Side-chain preferences of a minibinder against ribulose-phosphate 3-epimerase

The target is a bacterial ribulose-phosphate 3-epimerase, an enzyme of the pentose phosphate pathway. The site spans helices and loops in its C-terminal portion, where prolines, alanines and leucines lie among charged side chains. A 67-residue minibinder meets this surface with two helices. All structures and outcomes here are computed predictions, and none has been tested experimentally.

Target sequence: MSSILSPSLLAADFLHLGEAVTLINETEADWVHCDVMDGQFVPNISFGLPVIRDIARAARKPLDVHLMIERPEQFLADFKQAGATYLTIHQEASRHLDRSLHAIRELGMRPGIALNPATPAETLTHVLHLADLVLVMTVNPGFGGQSFIPYTLEKVKQLRQMIDASGLDIRLEVDGGVDLRTAPALLEAGADTLVAGSAIFGAPDPAAMIRQLKALG

Starting binder sequence: SPNGDIVTEEDLEALEAELQDEYQQMSKELKAAGASAEELYEALEELWEEQEPLIAEVKQKIAEQKQ

Modelled complex:
């Protein structure tokens, strides 16, 4: 089973986002990763609905939208209309996670659940079957280019076991510090979907980096 | 080379590309040998630790040349 590569536009040059989307369209990358940050759930503000709508017009691949925002349930329909295919909300930001995951699916998107590094995998025990994707943050969210947190390897292994035991077709995505140094360990631990930002857009040859990361899986 | 002491941005790019190839080759070899996730991480982190000072030195020399 080949891995999914989802380059994160957070690390792209925002003055040249169209070129970043073209790179994703024309290479072996699979998804377009969009990180939405509100300055409340995380200590940074990124981009939102107007930018995502423009990305959706240019992208020829699914939009993988990761909401790092408080009360994400208030914006689900807006993100559907903006063009999200996967919509991932944080367990830590979702007081009514079951209801929100159902709402995402009812809107025609694929629901995802994200966990911060310190949040235990067991918090997903009762809702795993409602998700198409689980996202493990391998850095603390809020900024690109942070260093990988090694104890998250244990959580990836635990979630792989939980997903396999469920018999469900759920993607296991990792986000944060993903590069040629960390990706082999993450894939061996059981991740099947990689979010990489600065490793790709900061590389001398981003297209070659995409090929190398895809070849690992 | 008439610029034997001079380090360029192209030299840095070539070094970074070589390191990317080394990561890819080592990961392939370790996977073929049956390395665990932890063993892969530790080995590739060790490679990074060996190479980071070299990269930092090259970047510093380029910065000094611009002063």
């Amino acid at each position: 089973m080949s891995s999914i590569l989802s380059p994160s536009l957070l690390a792209a040059d925002f003055l040249h986002l169209g070129e970043a989307v073209t790179l994703i369209n024309e290479t072996e990358a699979d998804w377009v990763h969009c990180d939405v940050m509100d300055g409340q759930f995380v200590p940074n503000i990124s981009f939102g609905l107007p930018v995502i709508r423009d990305i959706a017009r240019a992208a020829r691949k699914p939009l993988d939208v990761h909401l790092m925002i408080e009360r994400p349930e208030q914006f689900l329909a807006d993100f559907k209309q903006a063009g999200a295919t996967y919509l991932t909300i944080h367990q830590e930001a979702s007081r009514h996670l079951d209801r929100s995951l159902h709402a995402i699916r009812e809107l025609g998107m694929r629901p995802g659940i994200a966990l911060n590094p310190a949040t235990p995998a067991e918090t997903l025990t009762h809702v795993l079957h409602l998700a198409d994707l689980v996202l493990v943050m391998t850095v603390n969210p809020g900024f690109g280019g942070q260093s990988f947190i090694p104890y998250t390897l244990e959580k990836v292994k635990q979630l792989r076991q939980m997903i396999d035991a469920s018999g469900l077709d759920i993607r296991l995505e990792v986000d944060g510090g993903v590069d040629l140094r960390t990706a082999p360990a993450l894939l061996e631990a059981g991740a099947d979907t990689l979010v990489a930002g600065s490793a790709i857009f900061g590389a001398p040859d981003p297209a070659a980096m995409i090929r190398q990361l895809k070849a690992l899986g | 080379s008439p610029n034997g002491d001079i380090v360029t941005e192209e030299d840095l790019e070539a070094l970074e590309a070589e390191l990317q190839d080394e990561y890819q080759q080592m990961s392939k070899e370790l996977k073929a040998a049956g390395a665990s996730a932890e063993e892969l991480y530790e080995a590739l982190e060790e490679l990074w630790e060996e190479q980071e000072p070299l990269i930092a030195e090259v970047k510093q020399k380029i910065a000094e040349q611009k002063q």

Each design is made from, and compared with, the best one so far, called the working design. Substitutions are always in the binder.

After Trp48Gln in helix 2, the predicted affinity for the target is about the same. The tryptophan rests against target Arg181, and glutamine keeps that contact while adding a hydrogen bond. Elsewhere, binder Gln24 gains a hydrogen bond to the backbone of target Gln212, and binder Tyr23 loses touch with target Leu180. These changes may offset one another, and Trp48 stays.

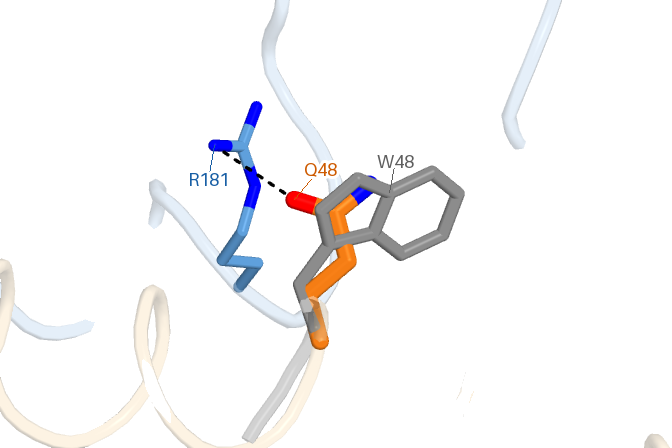
Trp48Gln beside target Arg181, with the old side chain in gray, the new one in orange and the target in blue. Here and below, any dashes link polar atoms that lie close in one sampled model; a bond that most other predictions lack is treated as absent in the text.

Our model estimates that Leu44Ala, also in helix 2, leaves binding essentially unchanged. Leucine touches target Arg181 and Pro184, whereas the shorter alanine reaches only Arg181. The proline contact from this position therefore seems dispensable, but with nothing gained, Leu44 remains.

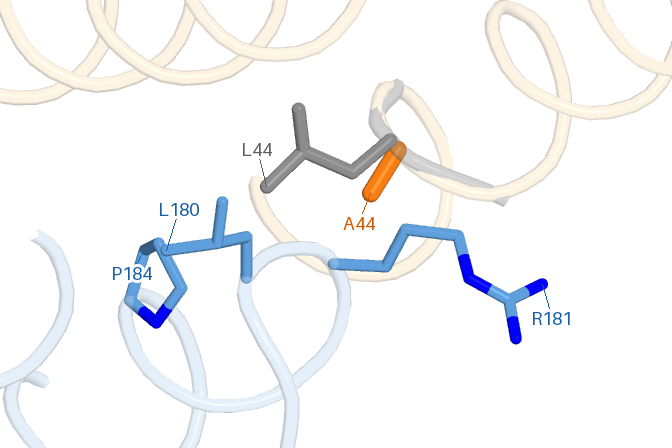
Leu44Ala with target Leu180, Arg181 and Pro184.

Next to the working design, the Ala37Pro variant is predicted to bind about equally well. Both residues sit against target Ala185, Glu188 and Ala189. Proline is compact and often tolerated near the start of a helix, which may explain its fit this early in helix 2. The substitution is not carried forward.

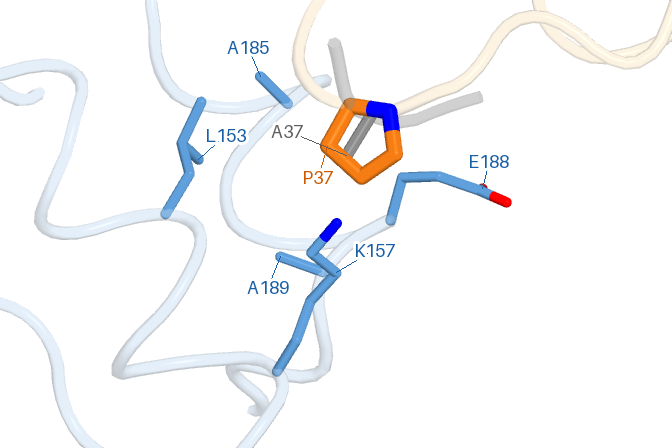
Ala37Pro with target Leu153, Lys157, Ala185, Glu188 and Ala189.

Lys31Tyr in helix 1 is flagged in the predictions as probably looser than the working design. Lysine donates a hydrogen bond to the backbone of target Leu216, while the tyrosine variant cannot be placed reliably on the target. A rigid ring may be a poor substitute for the flexible amine-tipped chain, though no dependable contacts confirm this. Lys31 stays.

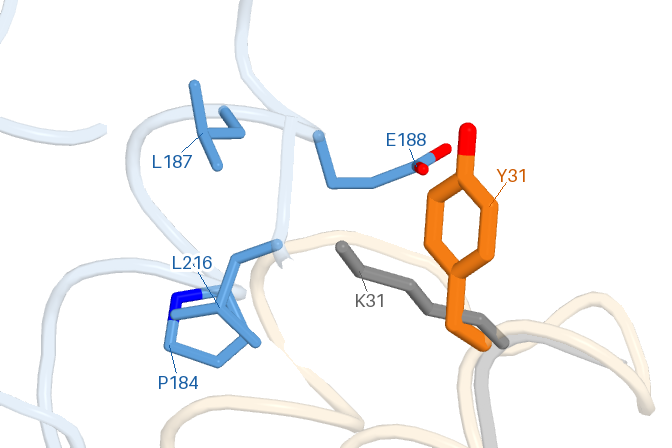
Lys31Tyr, overlaid on the working design's pose, with target Pro184, Leu187, Glu188 and Leu216.

After Tyr23Trp and Glu45Trp together, the predicted affinity is far lower. Tyr23 in helix 1 lies against target Leu180 and Arg181, and Glu45 in helix 2 only grazes that arginine. With both tryptophans, the model finds no trustworthy binding arrangement. Crowding around Arg181 is plausible, but neither substitution can be blamed alone, and both are dropped.

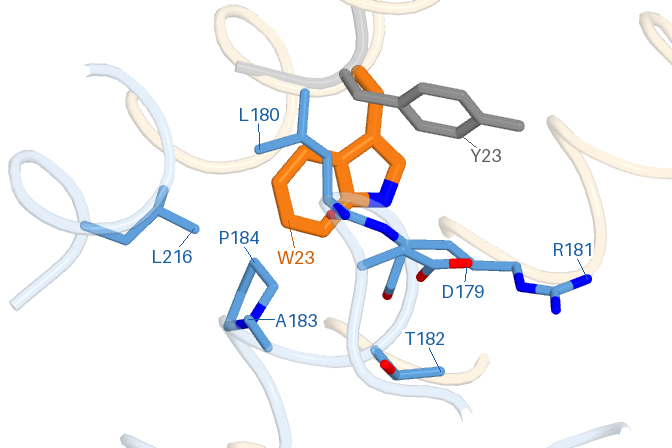
Tyr23Trp, overlaid on the working design's pose, with target Asp179 through Pro184 and Leu216.

Our model estimates that Glu13Lys in helix 1 boosts binding. Glutamate scarcely reaches target Pro204, whereas lysine settles against it. A positive charge probably also suits the neighbouring target Asp205 better than a negative one. The hydrogen bond from binder Gln24 to target Gln212 appears again, although it brought no net gain alongside Trp48Gln. Lys13 enters the working design.

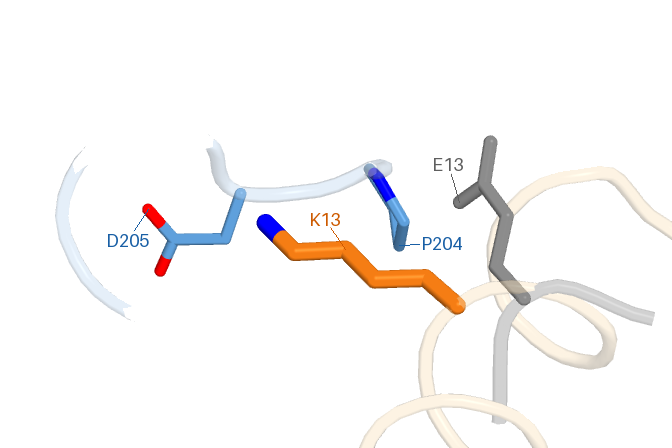
Glu13Lys with target Pro204 and Asp205.

Next to this working design, the Gln24Ile variant is predicted to bind better. The helix 1 glutamine bonds to the backbone of target Gln212 and touches Leu216. Isoleucine gives up the hydrogen bond and instead leans against Gln212. A branched hydrocarbon may suit this partly nonpolar patch because it is cheaper to shield from water than an amide. Ile24 is carried forward.

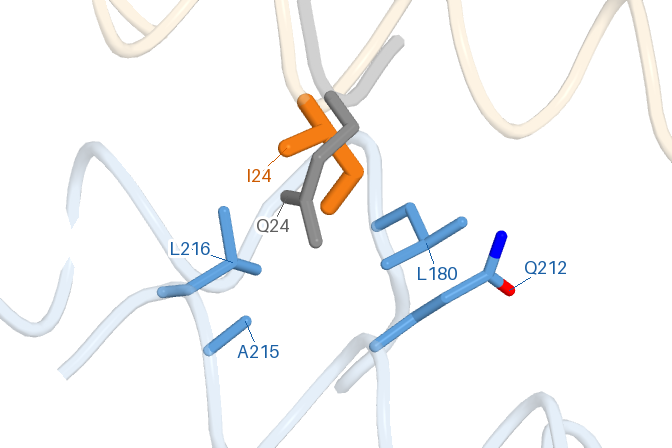
Gln24Ile with target Leu180, Gln212, Ala215 and Leu216.

Ile24Tyr with Leu44Glu is flagged as probably much looser than the working design in the model. Ile24 contacts target Gln212, and Leu44 contacts target Arg181 and Pro184, but the variant's placement is too uncertain to describe. The ring may be too large, or the carboxylate may be costly to bury beside the proline. Their effects cannot be separated, and neither is kept.

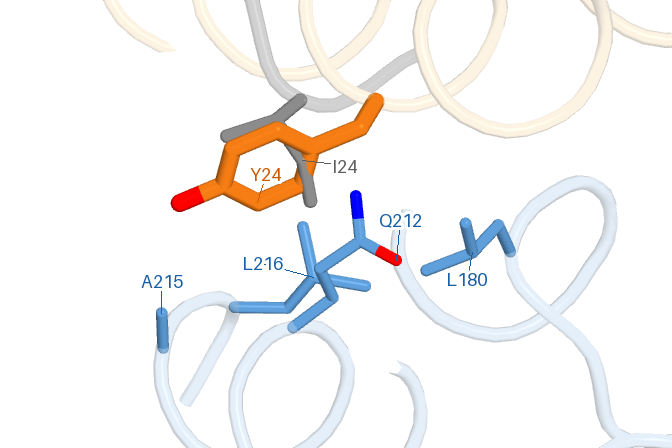
Ile24Tyr with target Leu180, Gln212, Ala215 and Leu216.

After Glu16Ser and Gln20Gly, both in helix 1, the predicted affinity is far higher. Serine retains the glutamate's contact with target Pro204. Gln20 lies against target Leu180 and Met209, while glycine only brushes Leu180 and Gln212. New contacts form around them: binder Leu12 meets target Pro204, binder Ala17 makes a backbone hydrogen bond with target Gln212, and binder Ile24 reaches target Ala215. Smaller residues may let the helix sit closer, outweighing glycine's usual cost to helix stability. The credit belongs to the pair, and both join the working design.

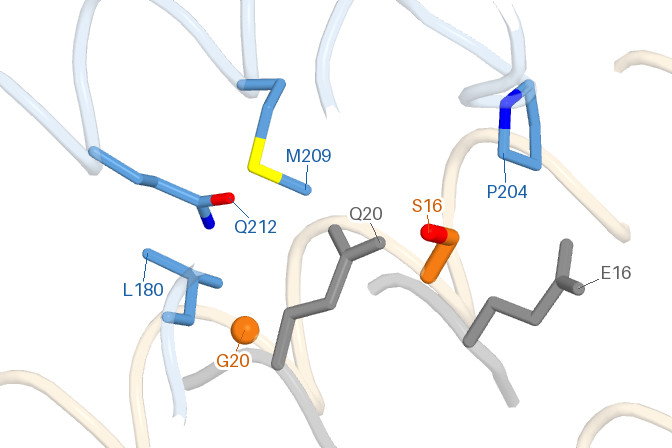
Gln20Gly and Glu16Ser with target Leu180, Pro204, Met209 and Gln212.

Our model estimates that Ser27Leu in helix 1 with Leu40Tyr in helix 2 greatly diminishes binding. Position 27 still touches target Pro184, and position 40 still touches target Pro184, Ala185 and Glu188, but the binder shifts. Its Tyr23 gains a hydrogen bond to the backbone of target Leu180, while its Leu12 leaves target Pro204 and its Lys13 leaves both Pro204 and Asp205. The added bulk may lever helix 1 away from that loop. The pair is set aside.

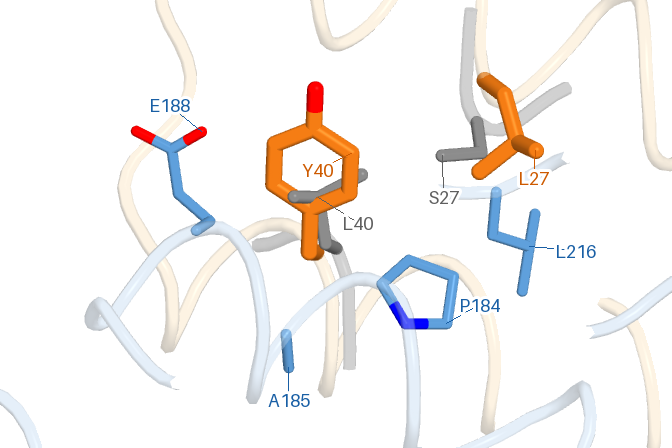
Leu40Tyr and Ser27Leu with target Pro184, Ala185, Glu188 and Leu216.

Next to the working design, the variant with Glu45Lys and Trp48His is expected to bind about equally well. By now, binder Glu45 forms a salt bridge with target Arg181. Lysine loses the bridge and hardly meets the arginine, while histidine preserves the contact that tryptophan makes with it. This part of helix 2 appears permissive, and the working design stands.

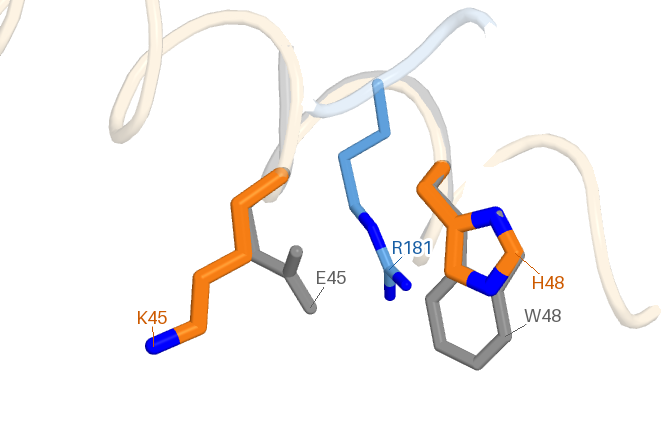
Trp48His and Glu45Lys with target Arg181.

Tyr41Met in helix 2 comes out of the model as probably indistinguishable from the working design. Tyrosine covers target Phe148, Pro150 and Thr182, and methionine trades the Pro150 contact for one with Ala185. A flexible hydrophobic chain apparently serves about as well as the ring. Tyr41 is retained.

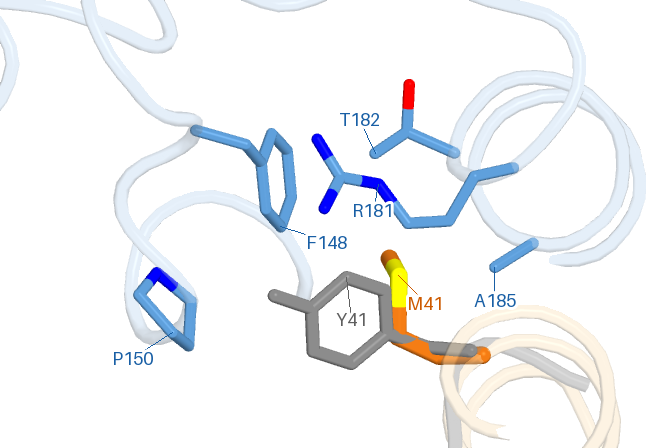
Tyr41Met with target Phe148, Pro150, Arg181, Thr182 and Ala185.

After Lys13Arg and Glu45Lys, the computed affinity is about the same. Arg13 keeps both the positive charge and the contacts with target Pro204 and Asp205, which may explain its tolerance. Lys45 lies along target Arg181 without the salt bridge. Neither substitution is adopted.

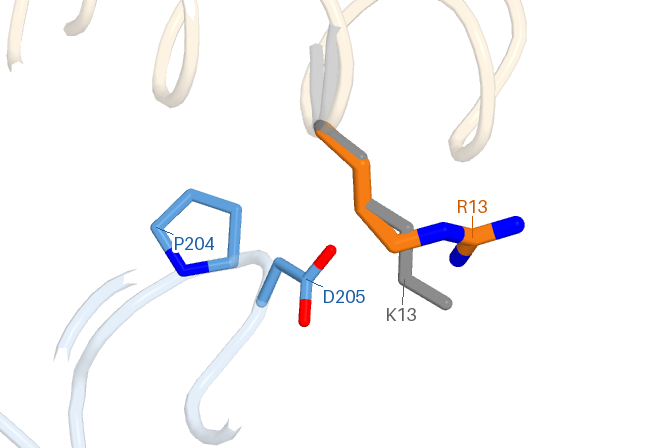
Lys13Arg with target Pro204 and Asp205.

Our model estimates that Tyr23Glu with Ala37Arg sharply diminishes binding. Glu23 keeps the contact with target Leu180 but loses Arg181. Arg37 retains the alanine's contacts and forms a salt bridge with target Glu154, yet also brings its charge close to target Lys157. Binder Glu38 loses its salt bridge to that lysine, and binder Ile24 and Leu40 lose target Ala215 and Ala185, respectively. The missing ring, the added bulk and charge repulsion could each contribute. Both substitutions are dropped.

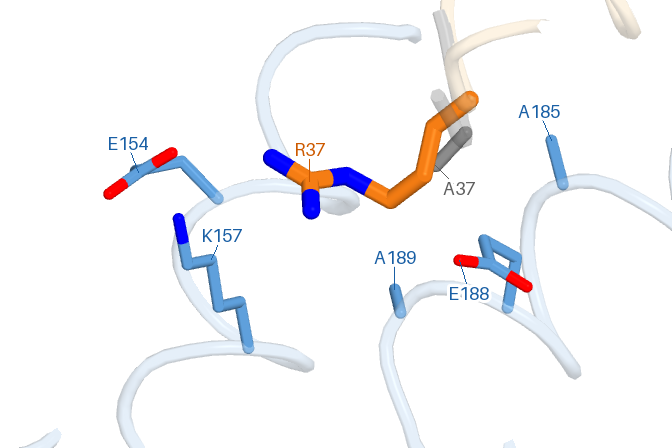
Ala37Arg with target Glu154, Lys157, Ala185, Glu188 and Ala189.

Next to the working design, the variant with Glu45Lys alone is predicted to bind about equally well. Lysine stays against target Arg181 but cannot form the glutamate's salt bridge. This isolated charge reversal suggests that the bridge adds little, perhaps because water competes for both charges. Glu45 stays.

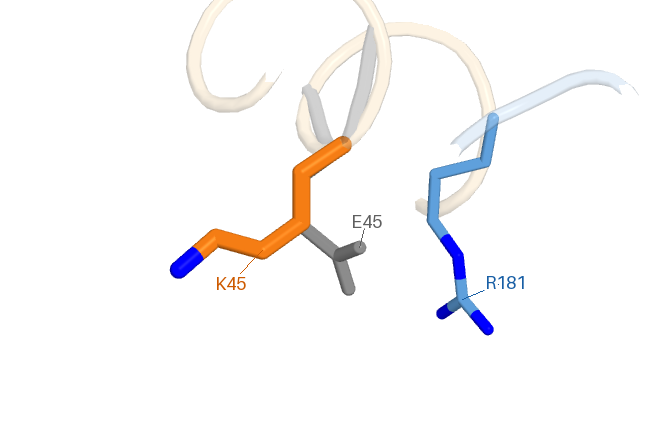
Glu45Lys with target Arg181.

The best design overall carries Glu13Lys, Glu16Ser, Gln20Gly and Gln24Ile. It is predicted to bind far better than the start, and its interface is modelled with confidence.

Final binder sequence: SPNGDIVTEEDLKALSAELGDEYIQMSKELKAAGASAEELYEALEELWEEQEPLIAEVKQKIAEQKQ

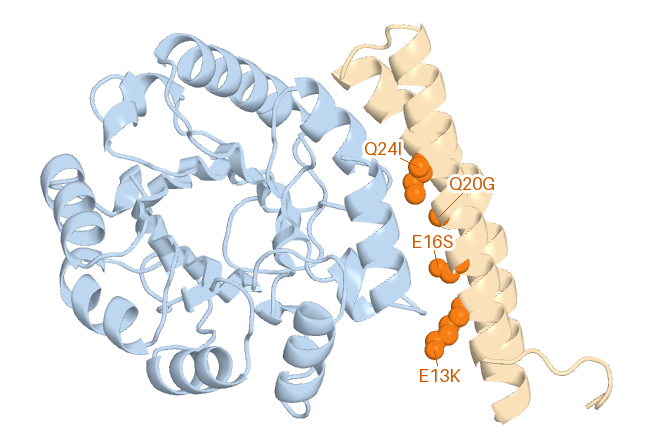
The whole final complex, with the target in pale blue, the binder in pale orange and the side chains that differ from the start as orange spheres.

Along binder helix 1, the predictions favor a positive side chain at 13, beside target Pro204 and Asp205, and small residues at 16 and 20, tested only as a pair. They prefer isoleucine to glutamine at 24, which in the final complex meets target Gln212, Ala215 and Leu216. Binder Ala17 and Asp21 hydrogen-bond to target Gln212, and binder Tyr23 covers target Leu180 and Arg181. That tyrosine seems worth keeping, although both unfavorable replacements came with a second substitution.

On helix 2, the favored design places Ala37 and Leu40 against the target helix from Pro184 to Ala189, pairs Glu38 with target Lys157, and offers target Phe148 a hydrophobic group at 41, where tyrosine or methionine serves. Proline at 37, alanine at 44, lysine at 45 and glutamine or histidine at 48 appear tolerated. The predictions disfavor tyrosine at 31 and, as pairs, tryptophans at 23 and 45, Tyr24 with Glu44, Leu27 with Tyr40, and Glu23 with Arg37. Each of these adds bulk somewhere, so the modelled target seems to reward a close fit of both helices more than larger side chains or any single added polar bond.